User: How can a small helical binder cover a surface that mixes oily side chains with charged ones, when burying the former risks stripping water from the latter? The target is an HPt domain-containing protein from Micrococcaceae.

Target: MDGQDGAGQPYVDPSVLQTLRCELEPDAEYCTVFVNSYIQQLPRRLDRLRHAVEAMDVDAAMDAVLSVKTSSMMVGAAYLSRLADELETILKHLESHPEAVPAQPPRIQLALLESMDACTDQTVAGLSAAAAA

Starting minibinder: MSEEQAFEMLKSYYEDIFGGEEAEMEVFDKYFKEAVKEGVSDEEMDRIVDEFFEEIGEKDPRKKRLVKYLLKMLAKEVAKQ

Computed backbone of the complex, before any changes:
């Protein structure tokens, strides 16, 4: 445990980037470029997700949350990916039951967005360290 | 993840990482719309990537390995959905 969150869960699973570096040996420059691409895009992905959730646009929120979940999983941002997966589960239910869509975002959706925002700095730091190793 | 989302995500990463020009991205679309479809084997994905890189004249094997890695990761996510 490297103390990356208060629940004892790491923000970053470094084995993901370790595997990628092994695939790209002897020169891991592309691993760094891949990580930097994720870091550069993450604010836009989270902003798109926040906007869709706040507008209660379930289709747009599903698209945005899948982008966050999958991009995070691919780079090893395990905590962000898990939060996105939780939000995705909620949104899938609303996608199947449009009559149940509330007029305003539920507290659980807003709490998940807040958790994603709160872990961003530590996630970026952990990825930057893993890419430099 | 839908096939369309996987394709768009692969394309976005490719553009960010390699900065593909318009003509190159037309060739990219030709090869990779089919590559993300459910049921495409790892061997077929490897061939698709190899053929794409041959058509655009790119010889760096590390670029090919990264694109193969990204494609296979995205294909796994398509299979889960």
């Amino acid at each position: 445990m490297d103390g990356q969150d208060g629940a004892g869960q790491p923000y970053v699973d470094p084995s993901v980037l370790q595997t990628l570096r092994c695939e790209l040996e002897p020169d891991a420059e592309y691993c760094t470029v891949f990580v930097n691409s994720y870091i550069q895009q993450l604010p836009r992905r989270l902003d798109r997700l926040r906007h869709a959730v706040e507008a209660m646009d379930v289709d747009a929120a599903m698209d945005a949350v899948l982008s966050v979940k999958t991009s995070s999983m691919m780079v090893g941002a395990a905590y962000l990916s898990r939060l996105a997966d939780e939000l995705e589960t909620i949104l899938k239910h609303l996608e199947s039951h449009p009559e149940a869509v509330p007029a305003q975002p539920p507290r659980i959706q807003l709490a998940l967005l807040e958790s994603m925002d709160a872990c961003t700095d530590q996630t970026v730091a952990g990825l930057s360290a893993a890419a430099a190793a | 993840m839908s096939e369309e989302q996987a394709f768009e995500m692969l394309k976005s990463y490719y553009e960010d990482i390699f900065g593909g020009e318009e003509a190159e991205m037309e060739v990219f679309d030709k090869y990779f719309k089919e590559a993300v479809k459910e049921g495409v084997s790892d061997e077929e994905m490897d061939r698709i990537v190899d053929e794409f890189f041959e058509e655009i004249g790119e010889k760096d094997p590390r670029k090919k390995r990264l694109v193969k890695y990204l494609l296979k990761m995205l294909a796994k996510e398509v299979a889960k959905q």

Advisor: It needs to match both shape and charge, here through its helices 1 and 4. Each variant changes the binder and is compared with the baseline, the best design so far. Every gain, loss and neutral result, like every structure, is computed rather than measured.

User: Binder F18, D60 and K63 all contact target Y30. What about F to L at position 18, D to K at 60 and K to R at 63?

Advisor: The variant is disfavored by the calculation. Of the three, only L18 still reaches Y30, and hydrogen bonds to target Q41 disappear. These losses may explain it, but no single change can be blamed.

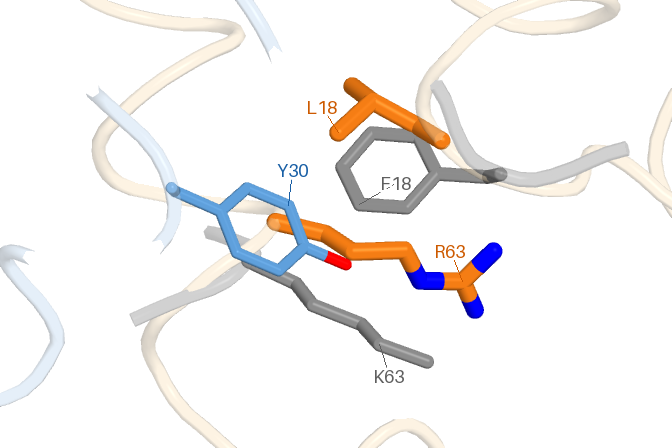
F to L at 18 and K to R at 63 near target Y30, with old side chains gray, new ones orange and target residues blue. Here and below, any dashes link polar atoms that lie close in one sampled model; the description keeps to bonds found in a majority of the models.

User: What about M to Y at position 1 and M to G at 73? These methionines touch target T70 and M74, respectively.

Advisor: This is a poorer predicted binder. Y1 adds target L66, but G73 hardly reaches M74. Glycine plausibly leaves a gap and loosens the helix.

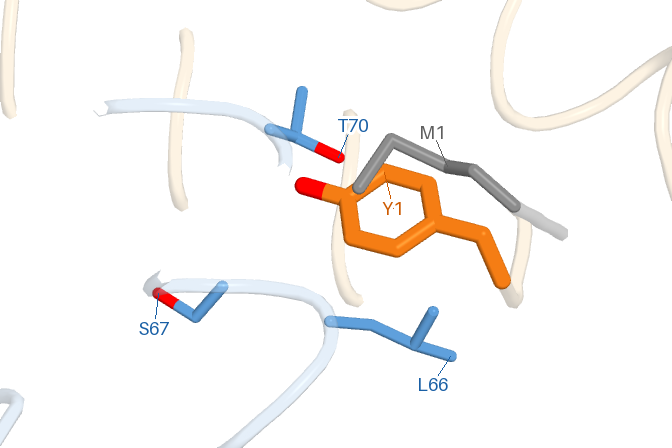
M to Y at 1, near target L66, S67 and T70.

User: Binder Y13 lies against target F34, S37 and M74, and K63 against target Y30. What follows from Y to N at position 13 and K to L at 63?

Advisor: The pair is predicted to be harmless, leaving the baseline in place. N13 only grazes those neighbors, while L63 keeps Y30. The ring at 13 may be dispensable, unless the leucine compensates.

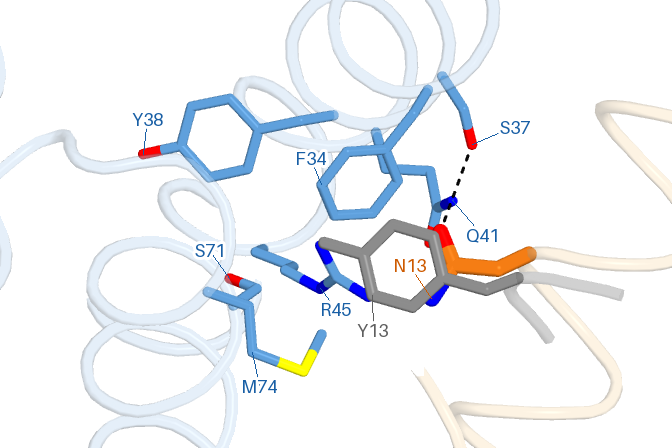
Y to N at 13, near target F34, S37 and M74.

User: And L to S at position 66, where helix 4 meets target L24 and Y30?

Advisor: It is predicted to be very harmful, and no reliable bound arrangement emerges. Small, polar serine probably cannot cover this hydrophobic patch.

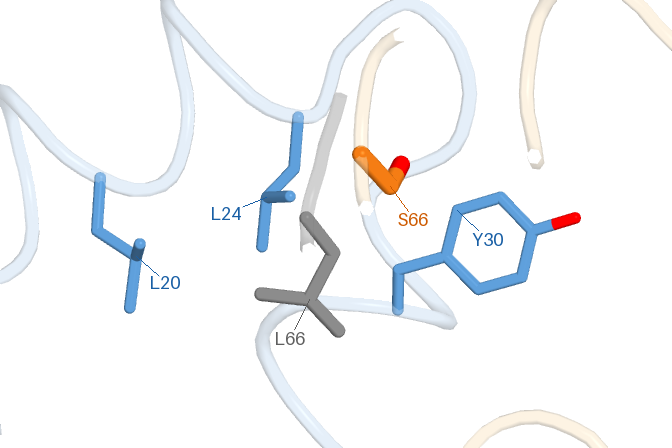
L to S at 66, near target L20, L24 and Y30.

User: In helix 1, M9 rests on target S67 and T70. How does M to Y at position 9 fare?

Advisor: The calculation disfavors it. Y9 keeps only T70, and binder S12 and D16 lose their hydrogen bonds to target Q41. A rigid ring may seat the helix less well.

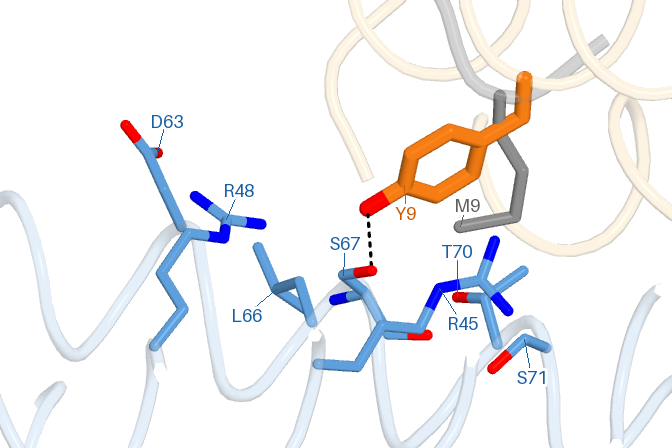
M to Y at 9, near target S67 and T70.

User: Consider D to E at position 16, M to I at 73 and L to Q at 74. D16 hydrogen-bonds to target S37 and Q41; the others touch target M74.

Advisor: This is a far poorer predicted binder, with no dependable placement. Putting polar glutamine against methionine could contribute, though the three effects cannot be separated.

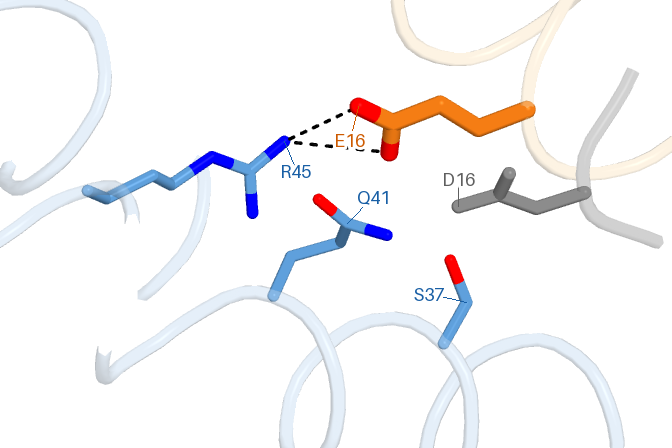
D to E at 16, near target S37, Q41 and R45.

User: What about L to W at position 66 and E to W at 77? The leucine touches target L24 and Y30, the glutamate target T70 and M73.

Advisor: Together they are predicted to be harmful. W66 adds target L20, E25, C31 and F34, and W77 adds target K69, but binder L70 leaves target M74. The extra bulk may disturb neighboring packing.

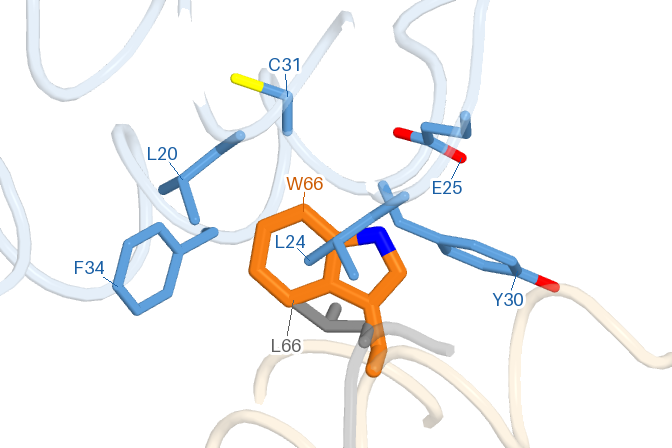
L to W at 66, near target L24, Y30 and F34.

User: And K to R at position 72, a helix 4 residue without a consistent target partner?

Advisor: The calculation is indifferent, so the baseline stays. Arginine keeps the charge and likewise finds no lasting contact.

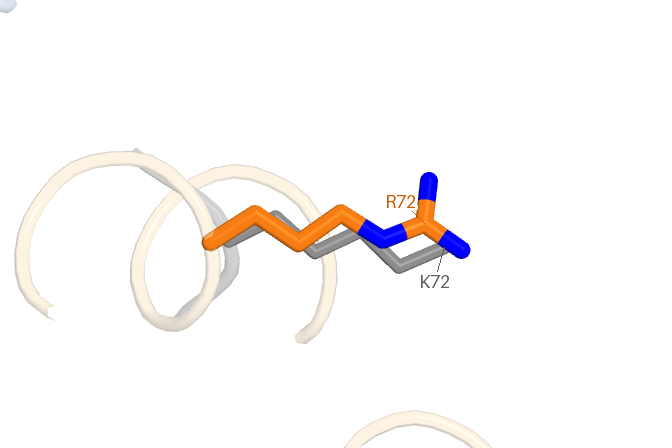
K to R at 72, with no target residue close enough to draw.

User: What does M to N at position 9 do, where methionine meets target S67 and T70?

Advisor: It gives a poorer predicted binder. N9 retains only T70, and hydrogen bonds to target Y30, Q41 and D63 vanish, although others form to the target backbone. With tyrosine also disfavored, this position seems to prefer a nonpolar, nonaromatic side chain.

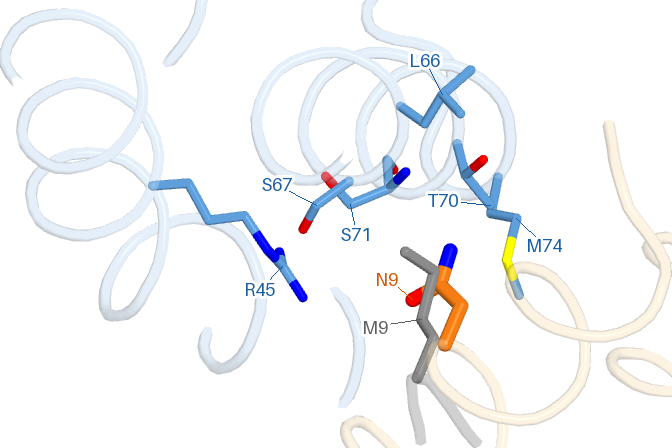
M to N at 9, near target S67, T70 and S71.

User: Suppose M to Y at position 1 accompanies L to W at 66. The methionine touches target T70, the leucine target L24 and Y30.

Advisor: That is predicted to be harmless, and is not carried forward. Y1 has no stable contact, while W66 adds target C31 and F34 and hydrogen-bonds to target E25. Both changes look tolerable, casting suspicion on their earlier companions, G73 and W77.

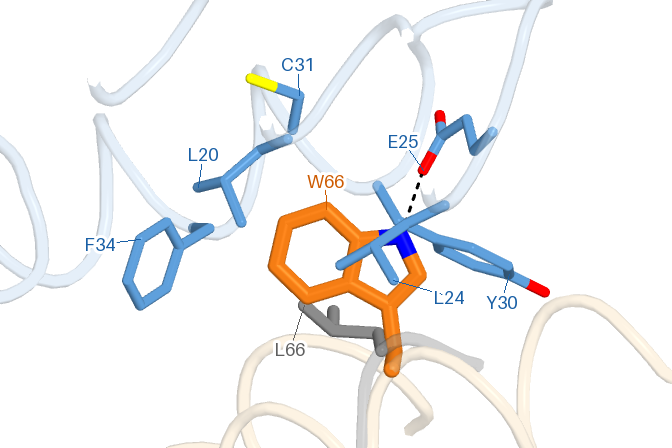
L to W at 66, near target E25, Y30 and C31.

User: What about M to Q at position 1, Q to K at 5 and Q to Y at 81? M1 touches target T70, Q5 contacts target D63 and L66, and Q81 brushes target K92.

Advisor: The variant is disfavored by the calculation. K5 forms a salt bridge with D63, and Y81 reaches target L66, K69 and E88. However, Q1 disengages and hydrogen bonds to target Q41 and Y30 are lost, perhaps outweighing those gains.

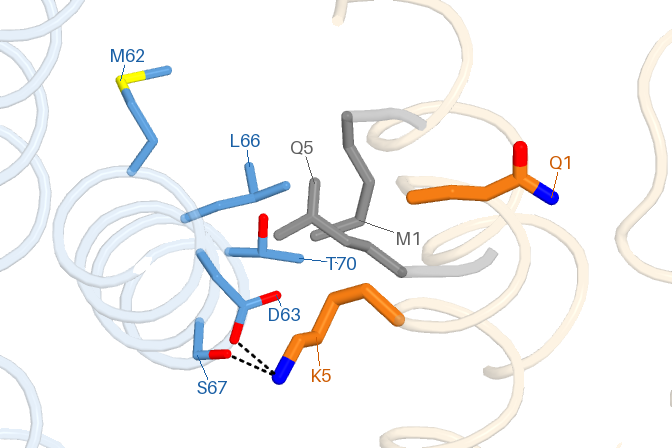
Q to K at 5 and M to Q at 1, near target D63, L66 and T70.

User: Binder Y69 sits against target L20, and E77 against target T70 and M73. What happens with Y to E at position 69 and E to Y at 77?

Advisor: The pair is strongly disfavored by the calculation, which finds no trustworthy complex. A carboxylate beside leucine would be costly to bury, a plausible cause, though the tyrosine at 77 may contribute too.

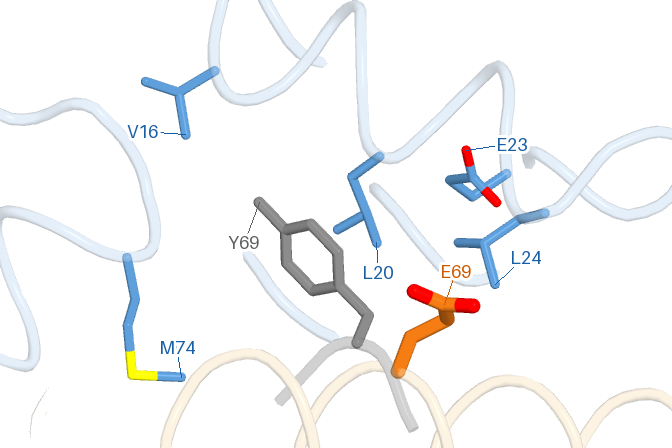
Y to E at 69, near target L20, E23 and L24.

User: And M to F at position 73, which lies against target M74?

Advisor: The calculation strongly favors it, and it becomes the baseline. Binder F73 covers both M73 and M74 of the target. A broad aromatic face probably suits these flexible, polarizable methionines, and this change stands alone, so it earns the credit.

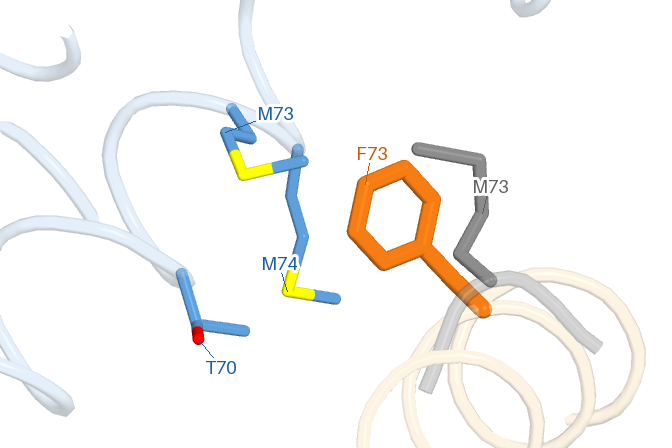
M to F at 73, near target T70, M73 and M74.

User: What about M to I at position 9 and Y to L at 13? In this baseline, M9 touches target S67, T70 and S71, while Y13 meets target F34, S37, Y38 and Q41 and hydrogen-bonds to target R45.

Advisor: This is a better predicted binder, and both changes are carried forward. I9 contacts target L66, S67 and T70, L13 rests on target M74, and binder D16 gains a salt bridge to R45. The smaller leucine may free that arginine to pair with the aspartate, but neither change is tested alone.

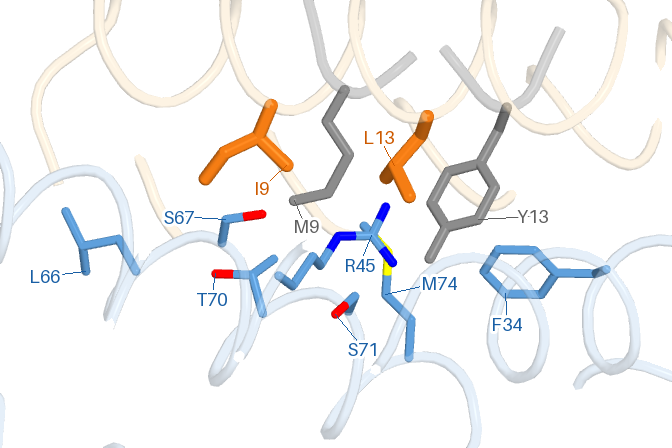
Y to L at 13 and M to I at 9, near target R45, L66, T70 and M74.

User: Consider S to E at position 12, A to E at 23 and L to M at 70. S12 only skims target R44 and R45, A23 in helix 2 has no regular partner, and L70 touches target F34 and M74.

Advisor: The combination is predicted to be helpful, and all three enter the baseline. E12 forms salt bridges with target R44, R45 and R48 and a hydrogen bond with target S67. Binder E23 stays unengaged, and M70 keeps the leucine's partners. An acid reaching the arginine cluster is the likeliest explanation, though its effect is not isolated.

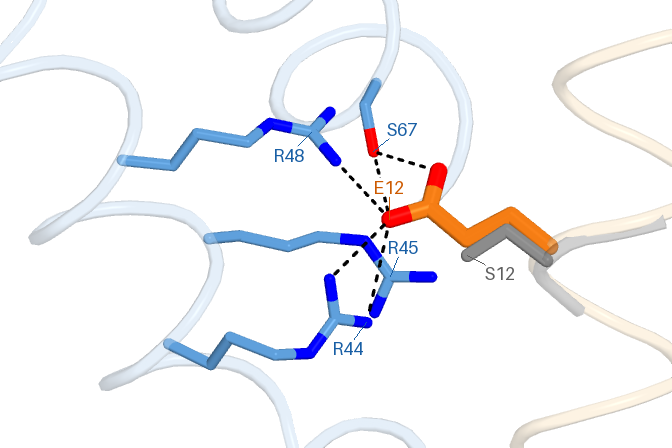
S to E at 12, near target R44, R45, R48 and S67.

User: How does Q to V at position 5 fare? The glutamine now leans on target L66.

Advisor: It is predicted to be neutral, so glutamine stays. Valine touches the same leucine, suggesting that either side chain supplies enough nonpolar surface here.

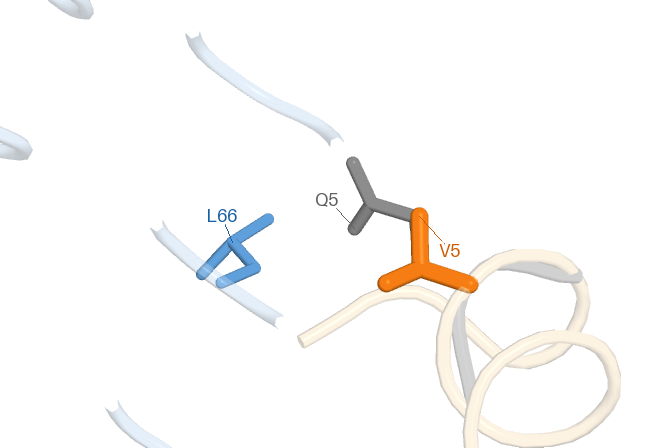
Q to V at 5, near target L66.

User: What about Q to K at position 5, D to L at 16 and F to M at 73? Q5 touches target L66, D16 meets target Q41 and pairs with target R44 and R45, and F73 covers target M73 and M74.

Advisor: The result is a much poorer predicted binder. K5 gains a salt bridge to target D63, but L16 keeps only Q41, and binder E12 loses its bridges to target R45 and R48. The restored methionine still touches both target methionines. Weaker charge pairing and removal of the favored ring probably both matter.

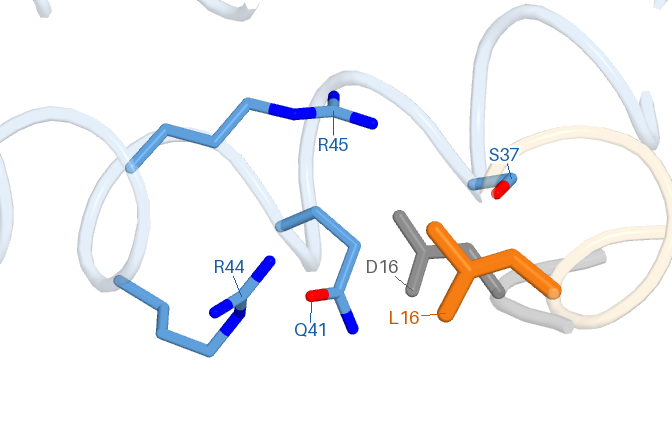
D to L at 16, near target Q41, R44 and R45.

User: Binder L13 contacts target M74, and R62 contacts target D27 and Y30. What follows from L to W at position 13 and R to Y at 62?

Advisor: They are predicted to be harmful together. W13 adds target T70 and S71, and Y62 adds target L24 and P26. Meanwhile binder R65 loses L24 and its salt bridge to D27, and binder L66 leaves target F34. The rings may gain their contacts at their neighbors' expense.

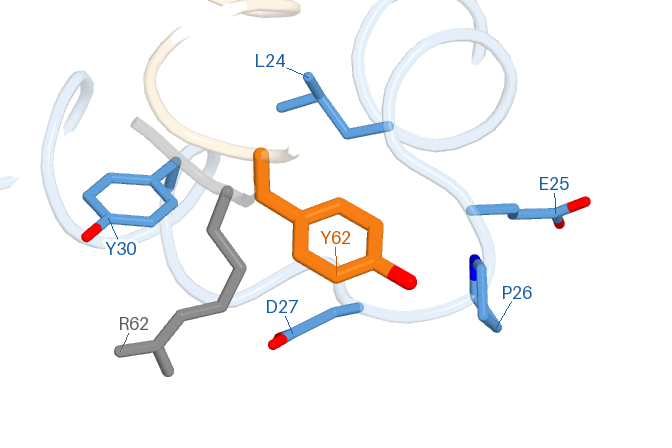
R to Y at 62, near target L24, P26, D27 and Y30.

User: And Y to F at position 69? The tyrosine lies against target L20 and E23 and hydrogen-bonds to the backbone of target M74.

Advisor: The change is predicted to be harmless, and the baseline is unchanged. F69 touches L20 and M74 without that hydrogen bond, so the ring appears to matter more than its hydroxyl.

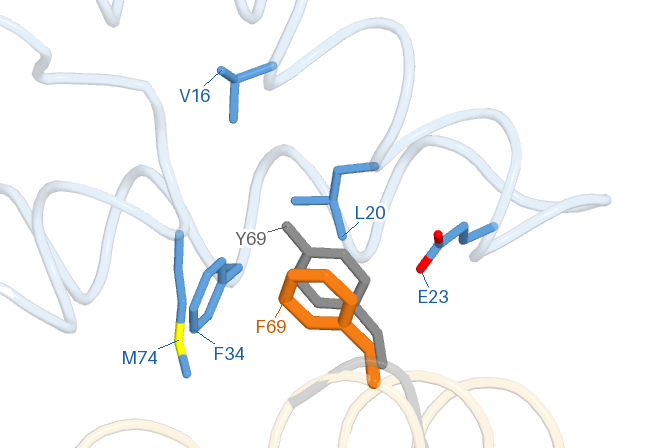
Y to F at 69, near target L20, E23 and M74.

User: Which design is best overall, and what does this target want from a binder?

Advisor: The best carries M to I at position 9, S to E at 12, Y to L at 13, A to E at 23, L to M at 70 and M to F at 73. It is a far better predicted binder than the start, with a confidently modelled interface.

Final minibinder: MSEEQAFEILKELYEDIFGGEEEEMEVFDKYFKEAVKEGVSDEEMDRIVDEFFEEIGEKDPRKKRLVKYMLKFLAKEVAKQ

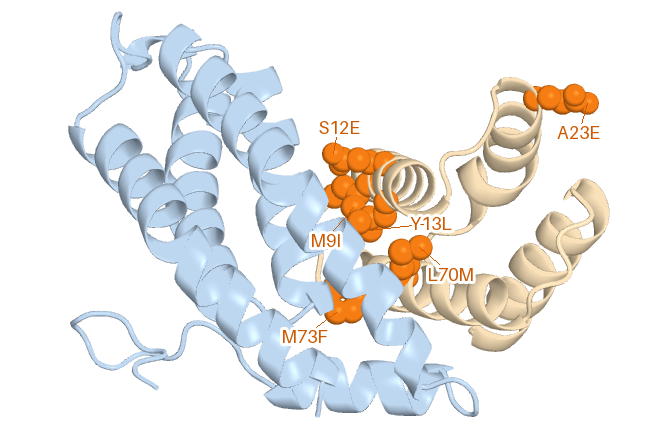
The final complex, with the target pale blue, the binder pale orange and side chains that differ from the start as orange spheres.

The predictions favor a hydrophobic face on binder helix 4. The clearest preference is phenylalanine at 73, against target M73 and M74. Beside it, the favored design has a sizable nonpolar residue at 66 for target Y30 and F34, an aromatic ring at 69 for target L20, and nonpolar side chains at 70 and 74 around target M74. Arginines at 62 and 65 meet the target loop around D27.

On helix 1, the predictions favor aliphatic side chains at 9 and 13 and acids at 12 and 16 facing the target's arginine cluster, although much of that evidence comes from combined changes. They disfavor serine at 66 and tyrosine or asparagine at 9, as well as combinations that put glycine at 73, polar residues in the hydrophobic face or leucine at 16. Larger rings that add contacts while displacing their neighbors' bring no predicted gain.